Target, mercuric transport protein periplasmic component from Thioalkalivibrio: MKALTAACLLLLSLLMPAQATEVREVTLEVRGMVCPACPPNVVNALESVEGVTHVAVKLRERLVIVRFDASRTDVEALMQATDDAGYPSSLKE

Starting design, a 63-residue minibinder: SFMEFLDRVYDIIKRGLKRDPKRTMRDFQNLINRMKAAGDPNAMSLQYLLEEAYQDFQDEENQ

Every structure and binding outcome described here was computed, and none was measured.

## Candidate 1: Met3 and Tyr10

The double mutation p.Met3Ile/p.Tyr10Lys ranked far worse than the starting design. Both original residues, in the binder's first helix, had rested against target Arg60, and the mutant could not be placed reliably. A lysine near that arginine may have brought charge repulsion, although the two mutations were not separated.

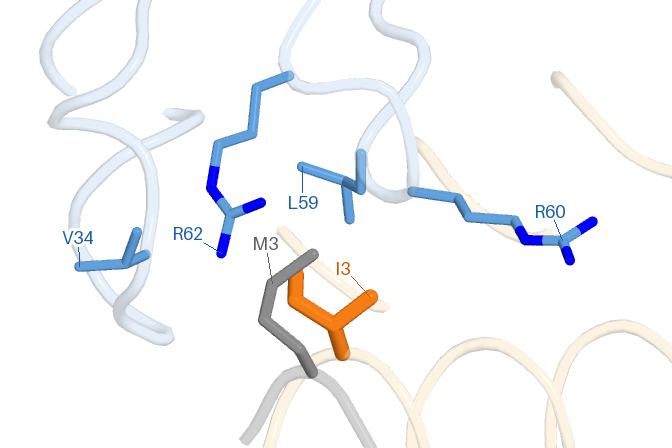
Close-up of p.Met3Ile with target Val34, Leu59, Arg60 and Arg62, showing the old side chain in gray, the new one in orange and target residues in blue. Only one of the repeated predictions is pictured each time, with dashes for its possible hydrogen bonds; only those that persist from model to model count as bonds in the text.

## Candidate 2: Met3

On its own, p.Met3Tyr was predicted to be deleterious. The tyrosine kept methionine's contact with target Arg60, reached Val34 and Arg62, and hydrogen-bonded to the Met33 backbone. Meanwhile, binder Glu52 lost both its packing against Arg60 and its hydrogen bond to that residue's backbone. New contacts at the mutated site did not guarantee a better interface.

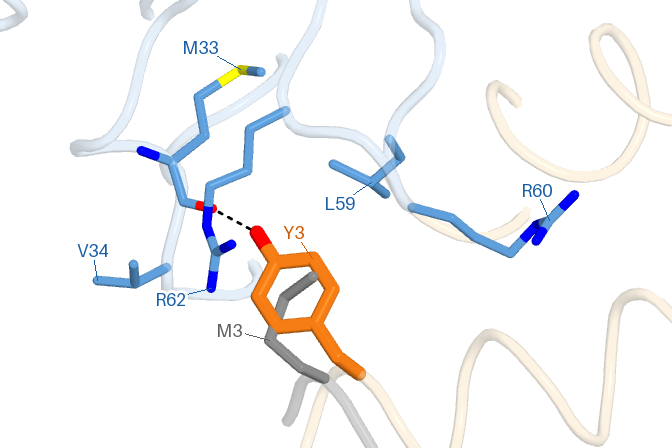
Position 3 with p.Met3Tyr, beside target Met33, Val34, Arg60 and Arg62.

## Candidate 3: Leu6 and Tyr48

Combining p.Leu6Ile/p.Tyr48Asp gave a candidate that ranked far worse. Binder Leu6 had touched target Leu59, while Tyr48, in the third helix, had covered Pro39, Pro40, Val43 and Val57. No dependable binding geometry emerged. A small, charged aspartate is a poor match for such a nonpolar patch, making it the likelier cause.

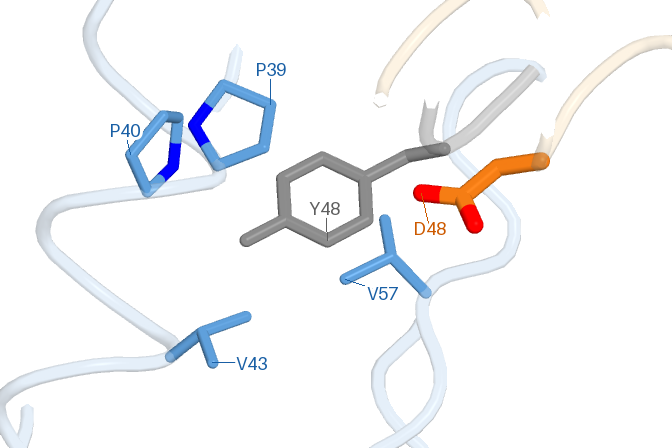
The p.Tyr48Asp mutation, with target Pro39, Pro40, Val43 and Val57.

## Candidate 4: Met3 and Leu6

The pair p.Met3Glu/p.Leu6Tyr ranked worse. It replaced the binder's nonpolar contacts to target Arg60 and Leu59 with a charged side chain and a bulkier ring. Glutamate might in principle pair with arginine, but the modelled complex was too uncertain to support such an interaction.

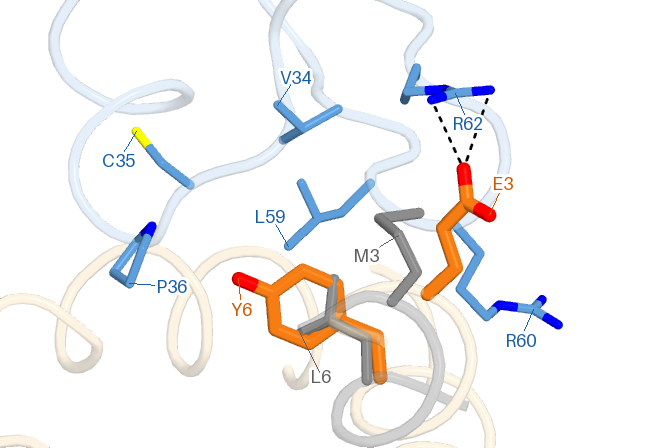
View of p.Met3Glu/p.Leu6Tyr near target Val34, Leu59, Arg60 and Arg62.

## Candidate 5: Phe2 and Leu6

A deleterious effect was predicted for p.Phe2Glu/p.Leu6Ile. Binder Phe2 had lain across the target loop of Val34, Cys35 and Pro36, next to where Leu6 met Leu59. The mutant's position was unresolved. Exchanging an aromatic ring for a carboxylate probably suited that nonpolar loop badly, though this pair could not establish it.

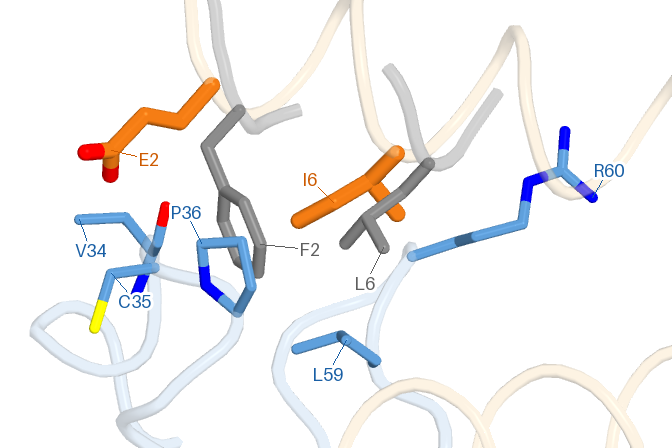
The p.Phe2Glu/p.Leu6Ile pair, with target Val34, Cys35, Pro36 and Leu59.

## Candidate 6: Asp7 and Glu52

With p.Asp7Tyr/p.Glu52Gln, the design ranked far worse. Binder Asp7 had formed a salt bridge with target Arg60. Glu52 had lain against Lys58 and Arg60 and hydrogen-bonded to the backbone of Leu59 and Arg60. Removing both negative charges beside this basic stretch plausibly explained why no convincing complex was found.

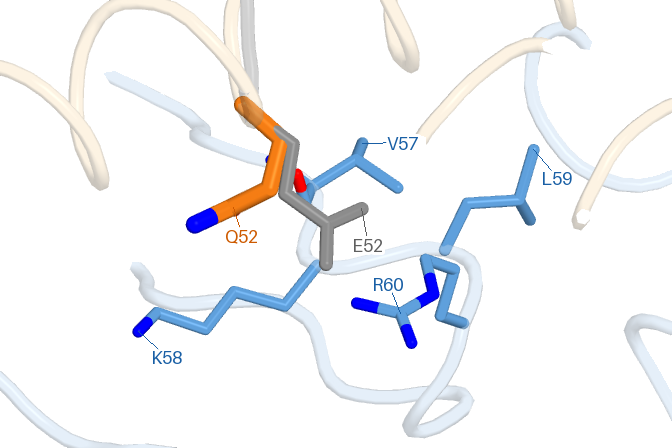
The p.Glu52Gln mutation laid onto the earlier design's pose, with target Lys58, Leu59 and Arg60.

## Candidate 7: Phe2

The single mutation p.Phe2Val ranked worse. The phenylalanine's contacts with target Val34, Cys35 and Pro36 gave way to an uncertain docking. Since valine is also hydrophobic, the result suggested that this position needed the ring's reach or shape as well as its nonpolar character.

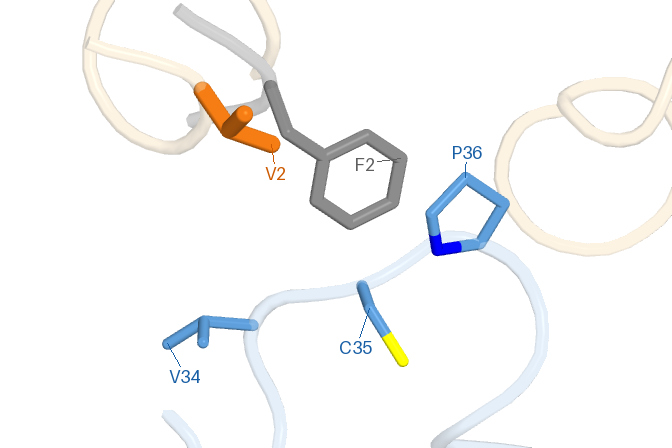
Close-up of p.Phe2Val facing target Val34, Cys35 and Pro36.

## Candidate 8: Tyr48

Likewise tested alone, p.Tyr48Val was predicted to be deleterious, and the binder had no well-defined position on the target. Valine was probably too short to span target Pro39, Pro40, Val43 and Val57 as tyrosine had. Flat aromatic rings also tend to stack well against prolines.

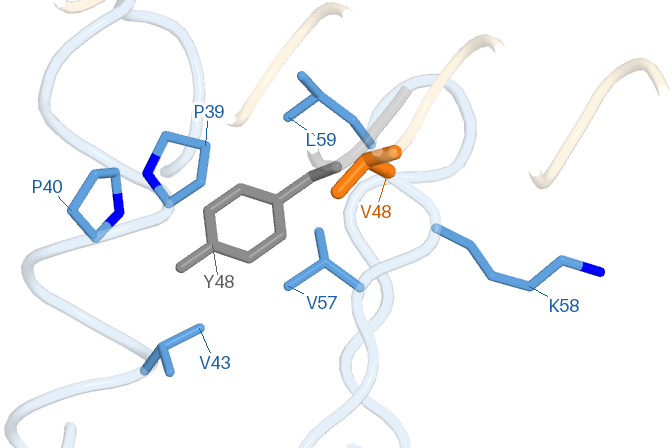
Position 48 with p.Tyr48Val, beside target Pro39, Pro40, Val43 and Val57.

## Candidate 9: Tyr48 and Glu52

The candidate carrying p.Tyr48Trp/p.Glu52Met ranked far worse and gave no trustworthy arrangement. Tryptophan kept an aromatic ring but may have been too large for the target patch around Pro39 and Pro40. Methionine could not reproduce glutamate's hydrogen bonds to the target backbone at Leu59 and Arg60. Either mutation could have been responsible.

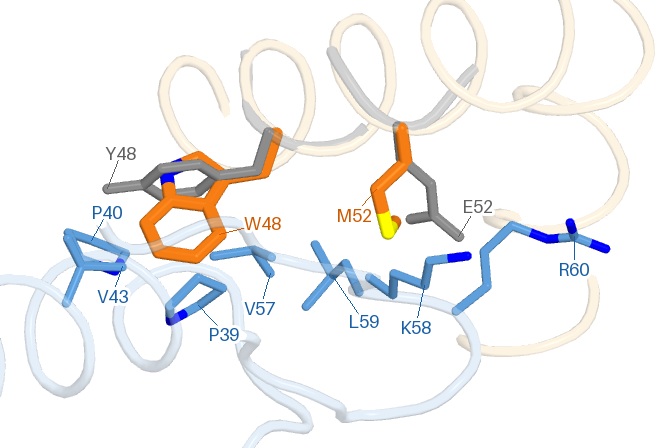
The p.Tyr48Trp/p.Glu52Met pair laid onto the earlier design's pose, with target Pro39, Pro40, Leu59 and Arg60.

## Candidate 10: Phe2 and Glu52

Together, p.Phe2Asn/p.Glu52Asp were predicted to be strongly deleterious. The interface could not be modelled with assurance. Asparagine removed the ring from the target's Val34–Pro36 loop, while aspartate kept the charge at binder position 52 but perhaps fell short of the Leu59 and Arg60 backbone.

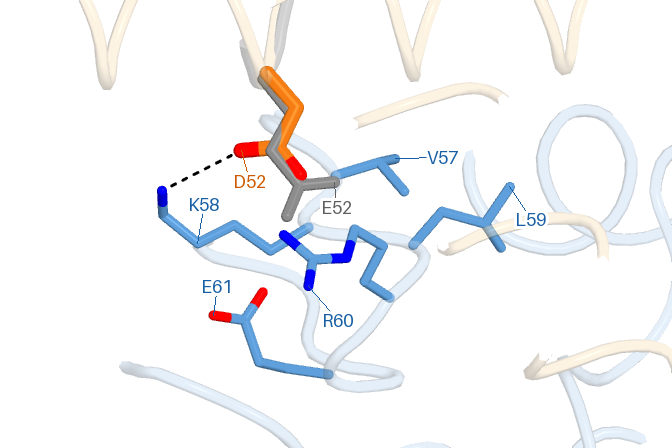
View of p.Glu52Asp near target Lys58, Leu59 and Arg60.

## Candidate 11: Tyr10

The mutation p.Tyr10Trp was predicted to be neutral and was not kept. Tryptophan lay against target Arg60 as tyrosine had, suggesting that either ring could serve. Binder Glu52 came near the like-charged target Glu61 and lost its packing and backbone hydrogen bond with Arg60. Those same losses had accompanied candidate 2, so they may not fully explain that earlier result.

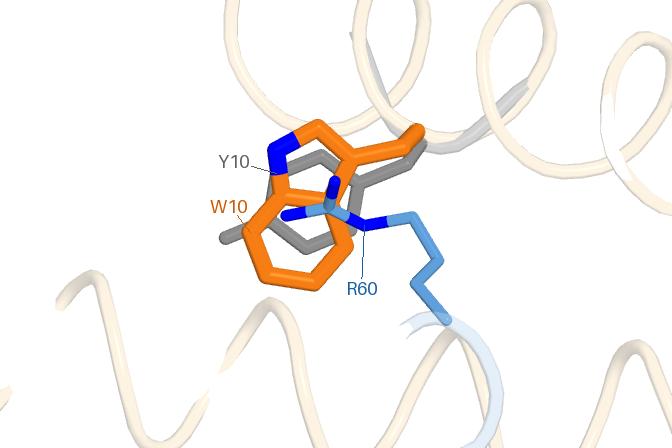
The p.Tyr10Trp mutation beside target Arg60.

## Candidate 12: Pro41 and Asn42

The adjacent mutations p.Pro41Tyr/p.Asn42Tyr ranked better, and this candidate replaced the starting sequence as the working design. In a binder loop, Pro41 had grazed target Pro36 and Ala37, whereas Tyr41 grazed only Pro36. At the start of the third helix, Tyr42 retained asparagine's contact with Pro36. Its ring may have offered the proline a broader surface, but neither mutation was isolated.

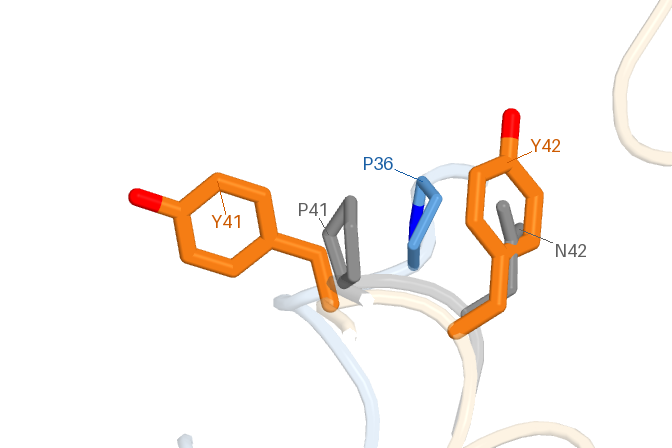
Close-up of p.Pro41Tyr/p.Asn42Tyr around target Pro36.

## Candidate 13: Lys14 and Tyr41

Added to the working design, p.Lys14Met/p.Tyr41Val was predicted to be beneficial, and both mutations were carried forward. Binder position 14, in the first helix, made no persistent target contact with either residue. Val41 settled against target Pro36 and Ala37, where tyrosine had only brushed Pro36. A compact side chain seemed to fit more closely, although an indirect contribution from Met14 remained possible.

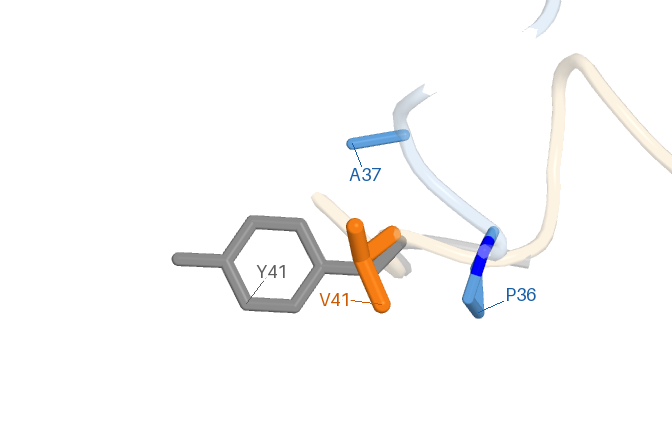
Position 41 with p.Tyr41Val, beside target Pro36 and Ala37.

## Candidate 14: Met3 and Leu6

Against the updated working design, p.Met3Tyr/p.Leu6Ala ranked worse. Binder Met3 had by now been touching target Val34 and Arg60. Tyr3 kept Val34, reached Arg62 and bonded to the Met33 backbone, but left Arg60. Ala6 still met Leu59, and binder Phe2 gained Met33, Pro39 and Leu59. However, binder Val41 lost Ala37 and Leu49 lost Arg60, suggesting that the interface had shifted at a net cost.

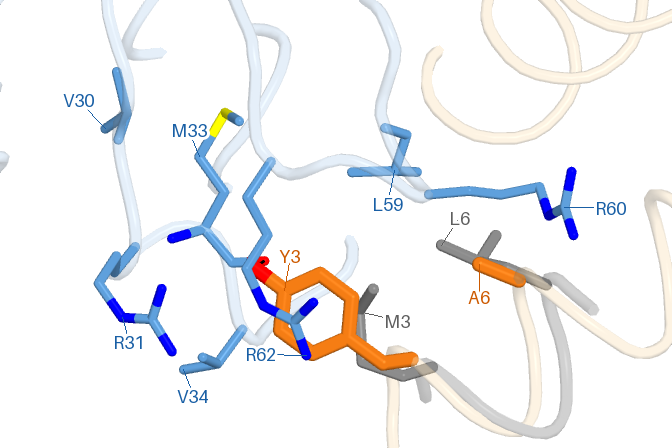
The p.Met3Tyr/p.Leu6Ala pair, with target Met33, Val34, Leu59, Arg60 and Arg62.

## Candidate 15: Leu6 and Asp56

A strongly deleterious effect was predicted for p.Leu6Phe/p.Asp56Thr. Phenylalanine preserved the contact with target Leu59, but threonine, in the binder's third helix, gave up aspartate's salt bridge with target Lys58 and formed nothing lasting in its place. The missing charge pair, extra bulk at position 6, or both could have mattered.

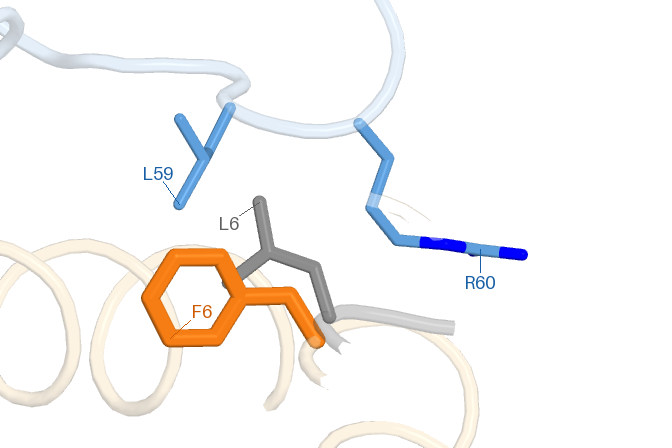
View of p.Leu6Phe near target Leu59 and Arg60.

## Candidate 16: Phe2 and Leu6

The combination p.Phe2Trp/p.Leu6Met ranked far worse than the working design. Trp2 touched the same target residues as phenylalanine had: Val34, Cys35 and Pro36. Met6 only skimmed Leu59, and binder Val41 lost Ala37. This hinted at a looser fit, but the modest contact changes did not clearly account for so large a drop.

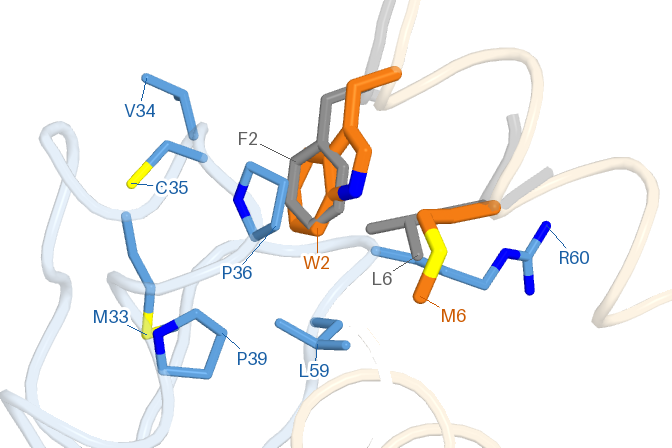
Close-up of p.Phe2Trp/p.Leu6Met with target Val34, Cys35, Pro36 and Leu59.

## Candidate 17: Leu6

By itself, p.Leu6Ile ranked better and joined the working design. Isoleucine kept leucine's contact with target Leu59, and binder Phe2 now reached Leu59 too. Moving the branch point without changing size apparently let both residues fit around it. This mutation had also appeared in candidates 3 and 5, which pointed to its partners as the problem there, although the background sequence had since changed.

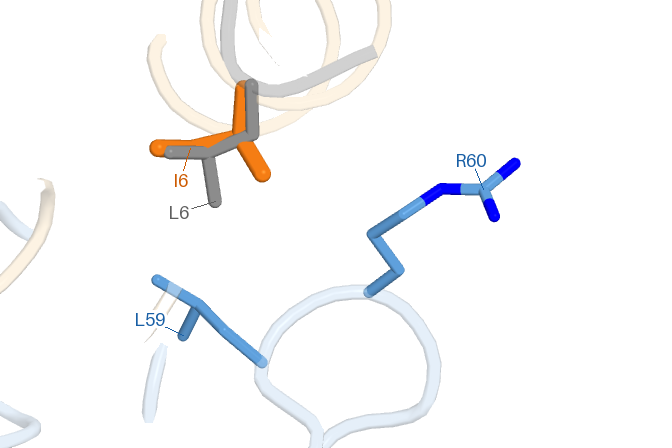
The p.Leu6Ile mutation beside target Leu59 and Arg60.

## Candidate 18: Val41 and Ser45

The pair p.Val41Ile/p.Ser45Ile was predicted to be strongly deleterious. Ile41 lost target Ala37 and scarcely reached Pro36. In the third helix, Ile45 traded serine's hydrogen bond to the Pro36 backbone for nonpolar contacts with Pro36, Pro39 and Leu59. Binder Tyr48 and Leu49 gained Leu59, and Ile6 gained Arg60, but Phe2 lost Leu59, Met44 lost Pro40 and Leu49 lost Arg60. The added bulk seemed to have displaced a closely fitted interface.

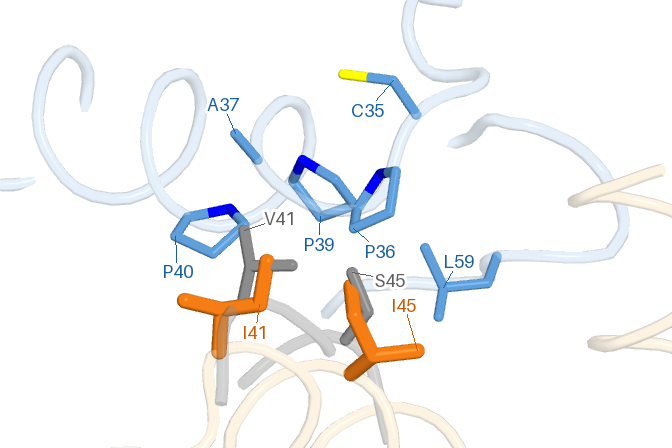
View of p.Val41Ile/p.Ser45Ile around target Pro36, Ala37, Pro39 and Leu59.

## What the target wants

The best design was candidate 17, carrying p.Leu6Ile/p.Lys14Met/p.Pro41Val/p.Asn42Tyr relative to the start. It ranked far better than the starting design, and its interface was predicted with confidence.

Final sequence: SFMEFIDRVYDIIMRGLKRDPKRTMRDFQNLINRMKAAGDVYAMSLQYLLEEAYQDFQDEENQ

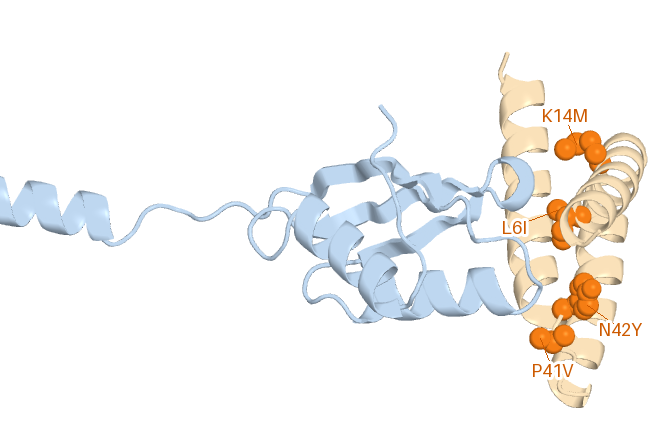
The whole final complex, with the target in pale blue, the binder in pale orange and side chains that differ from the start as orange spheres.

The predictions favored closely fitted nonpolar side chains over the target's proline-rich surface. Binder Phe2 covered Val34 through Pro36, and Tyr48 spanned Pro39, Pro40, Val43 and Val57, with Met44 also meeting Pro40. Valine did worse than either aromatic residue. Around target Pro36, the favored set was a compact Val41, an aromatic Tyr42 and a small, hydrogen-bonding Ser45. Against target Leu59, binder position 6 did best with isoleucine.

At the target's basic stretch, the predictions favored keeping binder Asp7 for its salt bridge to Arg60 and Glu52 for its backbone hydrogen bonds, though both were only mutated in pairs. Binder Met3, Leu49 and an aromatic residue at position 10 lay against Arg60. Support for binder Asp56 was weaker, since its salt bridge to Lys58 was not among the final contacts.

The predictions argued against small or polar residues at binder positions 2 and 48, loss of the acidic residues, and extra bulk at positions 3, 6 and 45, with much of that evidence coming from double mutations. Gaining contacts at one site was not enough when the fit suffered elsewhere.